# Tuning a nanobody against the YcgL domain protein GP5015_1015

The target was GP5015_1015, a YcgL domain-containing protein from an unclassified gammaproteobacterium; the sequence used may be just one domain of it.

Target sequence: MQCFVYKSSKKQDMYIYLVEKDQFDCIPEVLREKFGTPIFALEFEFTEGRTLAKEDPATVRQNLETQGFHLQMPDDLDVAGPIDSKYH

Starting nanobody (VHH), 124 residues: QVQLQESGGGLVQAGGSLRLSCAASGRTSSIKVMGWFRQAPGKEREFVAAIYLGLDVTYDADSVKGRFAISRDNAKNTVYLQMNSLKPEDTAVYYCAAALNYIPPYLSGLYDYWGQGTQVTVSS

Modelled complex:
């Protein structure tokens, strides 16, 4: 699946993953308000074998399939970012 | 595994107040959302309120806005539902639920764990 990643304008190291570029309607308003203006960071193809630096790929895939978004919170000191491992 | 235990239900007169508690045990560090639902006899389960633990943000259903408030303790293992200005239509079994992901809180099917429920009865 194609994945679109956005950085929060309000919180350092907070990211949203979407299945459709710029389609934030699936995200509850209170979460959108906390996230602030989304800053587009990158897009990638989320293949079955892909790994992510901070997140469990299976969990991210499930959230994208069931609710259309995944929220990554800044609760880890890993500086590599959400897609570090895709460049093996 | 996460286990949820509700408490604080009971019989109360209309206009009264009640505070429900939901204690979480097990692998609680993974919980991102805790919420309250209710079900009256012959009705579908209804979303009441939820809290996003990592963001410390709450979301209330319109039917209880201004009367009910969800909160948590500092340990993040217990959430509360303060119910004020209770009405007979608030009579229901109240269920606590927990999700391991940041979900839309009103979608009951996305919650991973459920408590057994506690009865709230509001008499006129």

The site ran from the target's loop residue Pro28 and helical Val30, Leu31 and Lys34, across strand residues Phe69 and Leu71 and loop residue Met73, to a helical stretch carrying Asn63 and Gln67. The nanobody met it with CDR2 and CDR3. Numbering is sequential along each chain and follows no antibody scheme.

The structures, and every verdict on whether a swap helped, hurt or left binding alone, were computed rather than measured. Each variant was a single swap made on, and compared with, the best design so far, which I call the template.

## CDR2 around the target's Val30

The variant with arginine in place of the binder's Tyr52 was predicted to reduce affinity sharply. The tyrosine had rested against the target's Val30 and Leu31, whereas the arginine variant could not be placed reliably at all. A charged, flexible side chain was probably a poor substitute for a broad ring on that greasy surface.

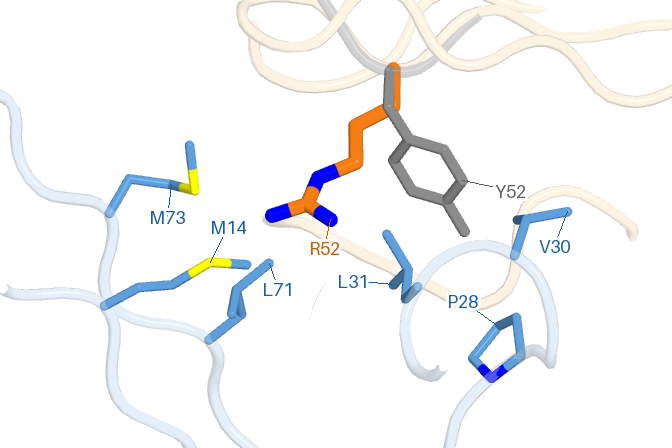
Arginine in place of Tyr52, laid onto the earlier design's pose near target Val30 and Leu31, with the old side chain gray, the new one orange and target residues blue. Dashes in these pictures mark polar contacts in a single prediction; the discussion ignores those that don't recur across predictions.

With phenylalanine in place of the binder's Tyr59, predicted binding went down. Tyr59 had leaned on the target's Val30, and without its hydroxyl no dependable complex emerged. No hydrogen bond had been seen for that hydroxyl, so the contacts did not explain the loss.

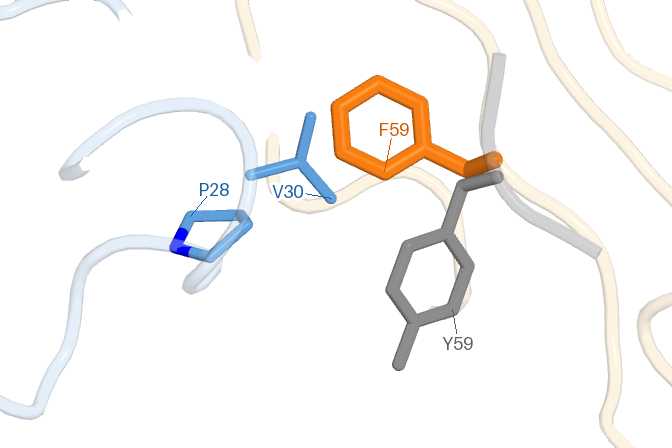
Phenylalanine in place of Tyr59, with target Pro28 and Val30.

## CDR3 at Gln67, and a position in CDR1

Isoleucine in place of the binder's Pro104 was classed as affinity-enhancing in the prediction. Like the proline, it nestled against the target's Pro28, Gln67 and Phe69, but it also made a hydrogen bond from its backbone to Gln67. Proline has no backbone NH to donate, so the swap may have freed a donor while keeping a hydrophobic side chain in the same spot. This variant became the template.

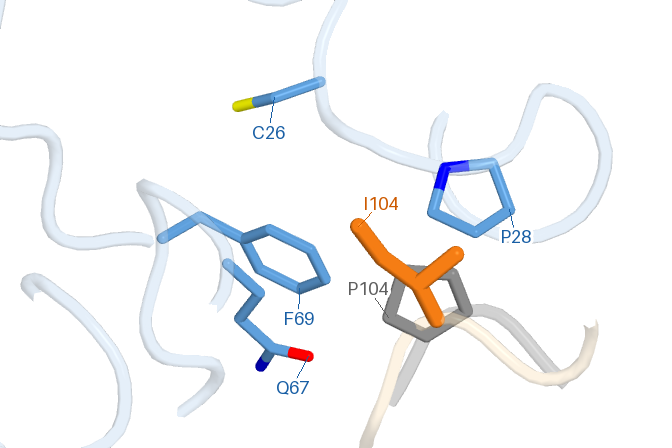
Isoleucine in place of Pro104, with target Cys26, Pro28, Gln67 and Phe69.

Threonine in place of the binder's Ile103 made modelled binding weaker. The isoleucine had only grazed the target's Gln67, and threonine brushed Pro28 and Gln67 just as lightly. Such faint contacts offered no clear explanation.

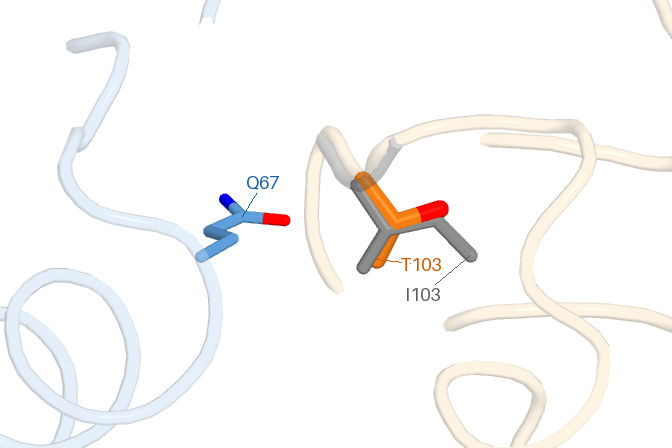
Threonine in place of Ile103, beside target Gln67.

Glycine in place of the binder's Ser29, in CDR1, came out as affinity-neutral in the calculation. Neither residue made lasting contact with the target, which fits a position outside the interface. The template kept its serine.

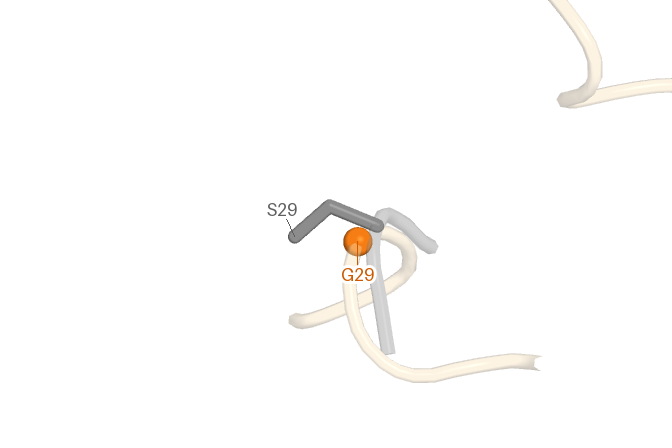
Glycine in place of Ser29, with no target residue close enough to draw.

## The hydrophobic surface and its borders

For tyrosine in place of the binder's Leu55, computed binding fell steeply. In the template, the leucine lay against the target's Met14 and Met73, while the tyrosine variant had no trustworthy docked position. Methionines make good partners for a compact aliphatic side chain, and a rigid ring with a polar tip may not have fitted there.

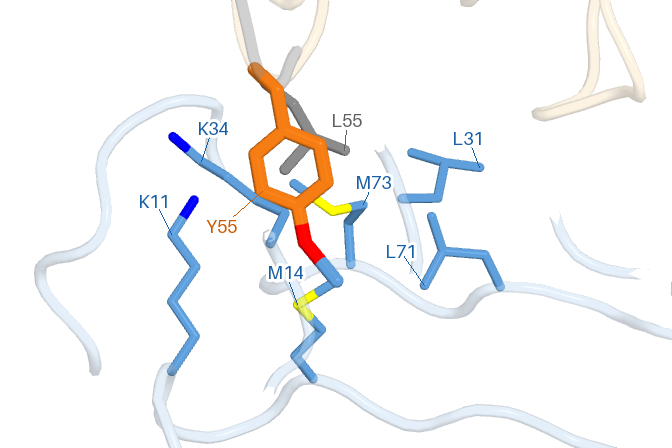
Tyrosine in place of Leu55, among target residues including Met14, Leu31, Leu71 and Met73.

The variant with leucine in place of the binder's Ile103 fell in the affinity-reducing class, as modelled. Leucine skimmed the target's Pro28, Gln67 and Phe69, where isoleucine had skimmed only Gln67. Since both a smaller polar residue and an equally greasy isomer had done worse, isoleucine's particular shape may have supported the CDR3 loop, though the contacts could not establish that.

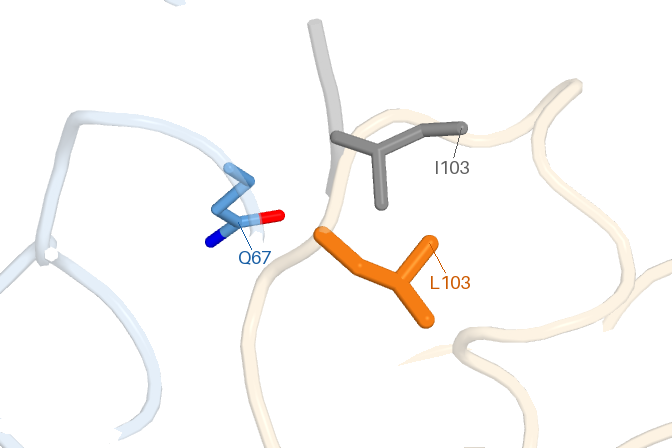
Leucine in place of Ile103, beside target Gln67.

Methionine in place of the binder's Tyr52 weakened predicted binding. It held on to the target's Leu31 but not Val30, and over in CDR3 the binder's Asn101 lost touch with the target's Asn63. Methionine was less damaging than arginine had been, which suggested that hydrophobic character helped here and the ring's shape helped further.

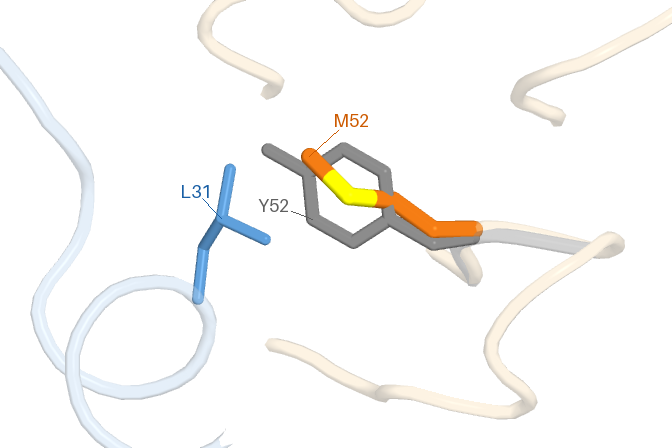
Methionine in place of Tyr52 near target Leu31, with the old binder laid onto the new pose.

In the modelled complex, glycine in place of the binder's Val57 was an affinity-reducing change. Valine had sat against the target's Val30 and Lys34, whose long side chain offers a hydrocarbon surface as well as a charge. Glycine came only just within reach of Val30, so lost packing was the likely cost.

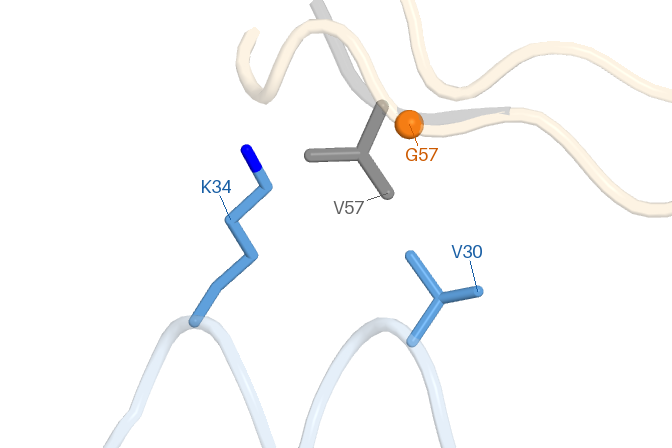
Glycine in place of Val57, with target Val30 and Lys34.

## CDR3 along the helix bearing Asn63

With leucine in place of the binder's Asn101, expected binding dropped. The asparagine lay against the target's Asn63, and leucine reached both Asn63 and the target's Thr59. Touching more of the target did not pay, perhaps because these polar neighbours suited a small amide better than a hydrocarbon.

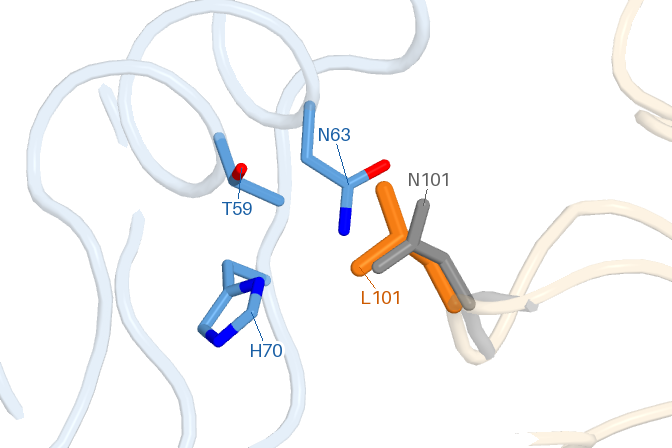
Leucine in place of Asn101, with target Thr59, Asn63 and His70.

Arginine in place of the binder's Leu107 earned a predicted classification of affinity-enhancing. The leucine had no consistent partner on the target, but arginine formed a hydrogen bond to the backbone of the target's Thr66. Its length and its donor-rich tip plausibly let it reach a main-chain carbonyl, to which leucine's side chain could not bond. The swap joined Ile104 in the template.

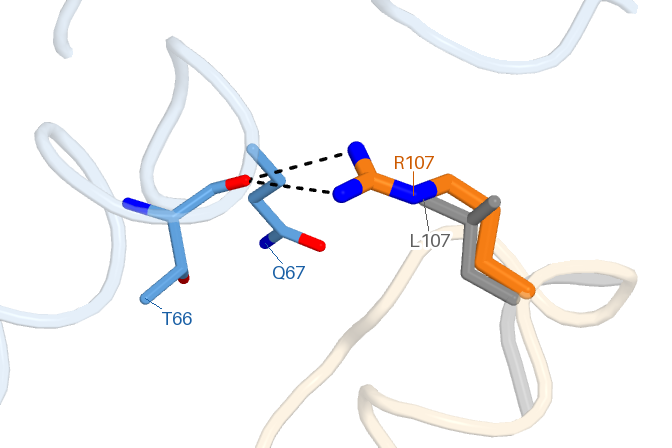
Arginine in place of Leu107, with target Thr66 and Gln67.

## Across the CDR2 and CDR3 contacts

Histidine in place of the binder's Tyr59 made computed binding essentially no different. It rested on the target's Val30 as tyrosine had. Unlike phenylalanine, histidine retained polar atoms, which may be why it was tolerated. Tyrosine stayed in the template.

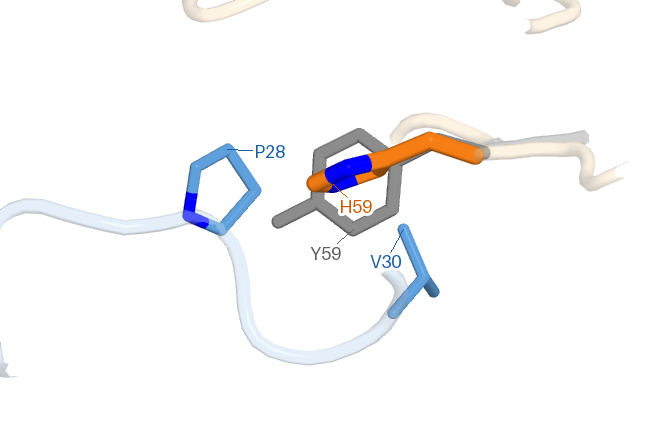
Histidine in place of Tyr59, with target Pro28 and Val30.

The variant with methionine in place of the binder's Val57 was predicted to lower affinity. It still met the target's Val30 and Lys34, but the nanobody settled in a different position. Taken with the glycine result, this suggested a space sized for valine, left empty by glycine and crowded by a longer chain.

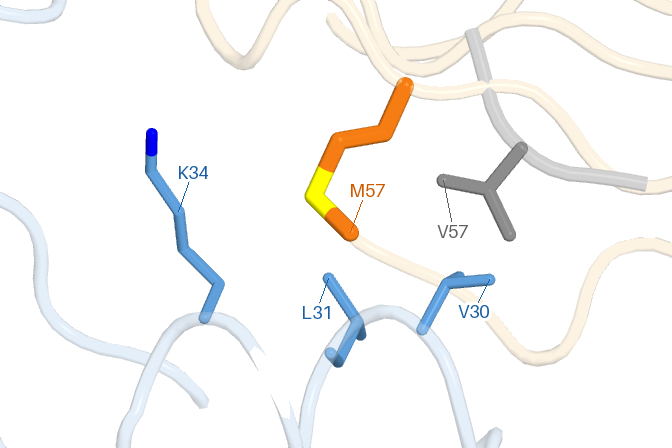
Methionine in place of Val57, with target Val30, Leu31 and Lys34.

For glycine in place of the binder's Asn101, modelled binding went down. The contact with the target's Asn63 disappeared, and a new salt bridge between the binder's Lys32 and the target's Asp78 was not enough to offset the swap. With leucine also worse, the position seemed to need a side chain, preferably a polar one.

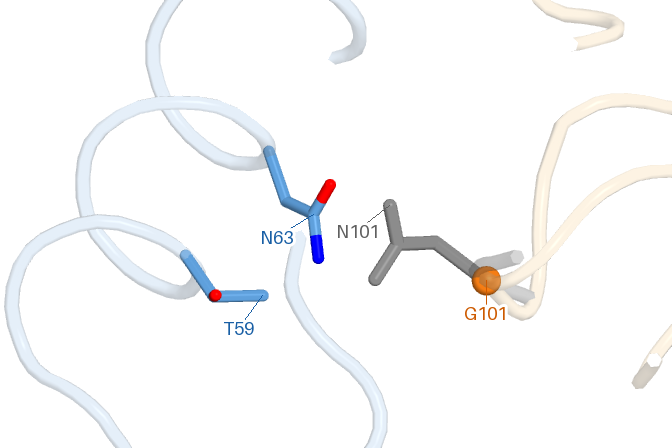
Glycine in place of Asn101, with target Thr59 and Asn63.

Histidine in place of the binder's Leu55 was rated strongly affinity-reducing in the prediction. Leucine had lain against the target's Met73; histidine touched Met73 and Pro74, and the binder moved on the target. Both rings tried here had fared very poorly, so this spot probably preferred a nonpolar, aliphatic shape.

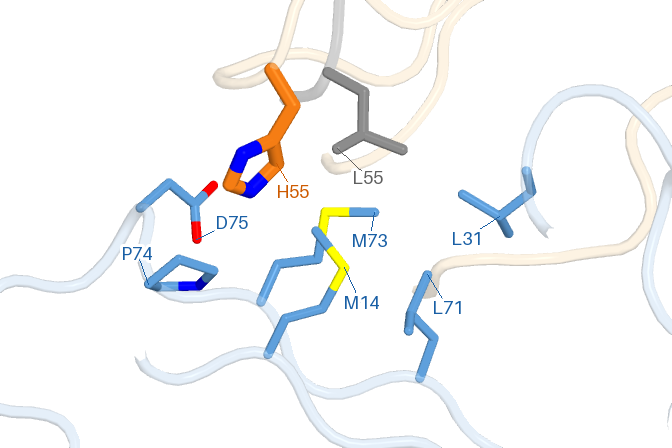
Histidine in place of Leu55, among target residues including Met14, Met73 and Pro74.

Serine in place of the binder's Leu110 left expected binding weaker. The leucine had made only glancing contact with the target's Thr66 and Gln67, and serine made none that persisted. That small loss hardly explained the result, and leucine may also have helped hold CDR3 in shape.

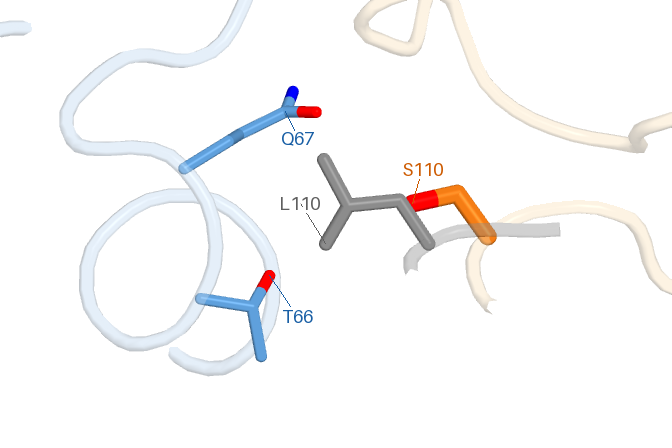
Serine in place of Leu110, with target Thr66 and Gln67.

For the computed complex, glutamine in place of the binder's Tyr59 was an affinity-enhancing change. Glutamine lay against the target's Val30 just as tyrosine had, so the contacts did not reveal the source of the gain. Across the variants here, a ring was evidently dispensable, and only the wholly nonpolar phenylalanine did worse. Perhaps the position suited a residue that could touch Val30 while offering polar atoms to water. The swap was carried into the template.

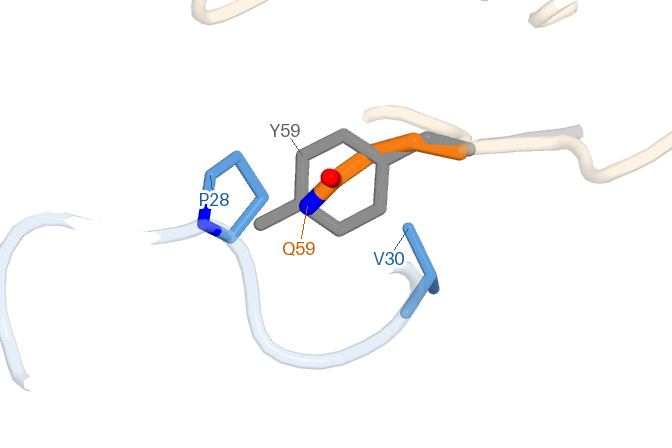
Glutamine in place of Tyr59, with target Pro28 and Val30.

## What this target wants from a binder

The best design carried glutamine in place of Tyr59, isoleucine in place of Pro104 and arginine in place of Leu107. Its predicted binding was far better than the starting nanobody's, although confidence in the modelled interface was only moderate.

Final sequence: QVQLQESGGGLVQAGGSLRLSCAASGRTSSIKVMGWFRQAPGKEREFVAAIYLGLDVTQDADSVKGRFAISRDNAKNTVYLQMNSLKPEDTAVYYCAAALNYIIPYRSGLYDYWGQGTQVTVSS

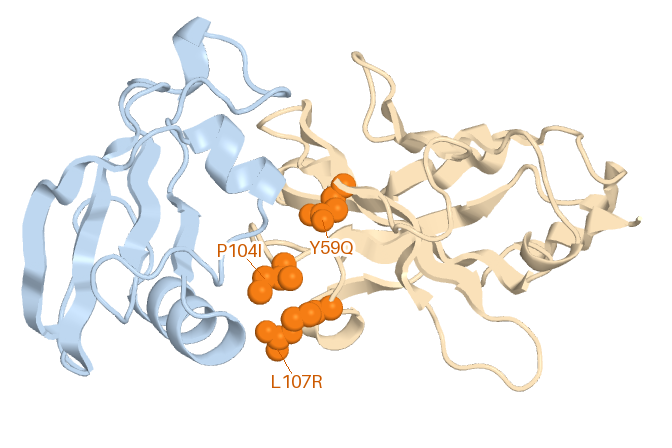
The whole final complex, with the target pale blue, the binder pale orange and the side chains that differ from the start as orange spheres.

In the binder's CDR2, the predictions favored closely fitted hydrophobic side chains: Tyr52 against the target's Leu31, Leu55 against Lys34 and Met73, and Val57 against Val30 and Lys34. Binder position 59, also beside Val30, did best with polar glutamine.

In CDR3, they favored a small amide at 101 facing the target's Asn63, isoleucine at 104 covering Pro28 and Phe69 with its backbone bonded to Gln67, and arginine at 107 reaching the Thr66 backbone. The binder's Tyr102 lay on the target's Leu71 and Met73 and made its own backbone bond to Gln67, while the binder's Pro105 met Pro28; neither position was varied.

The binder changes to avoid, by these predictions, were above all arginine at 52 and rings at 55, followed by methionine at 52, a shorter or longer residue at 57, phenylalanine at 59, and leucine or glycine at 101. They also favored leaving Ile103 and Leu110 alone, even though those residues scarcely met the target.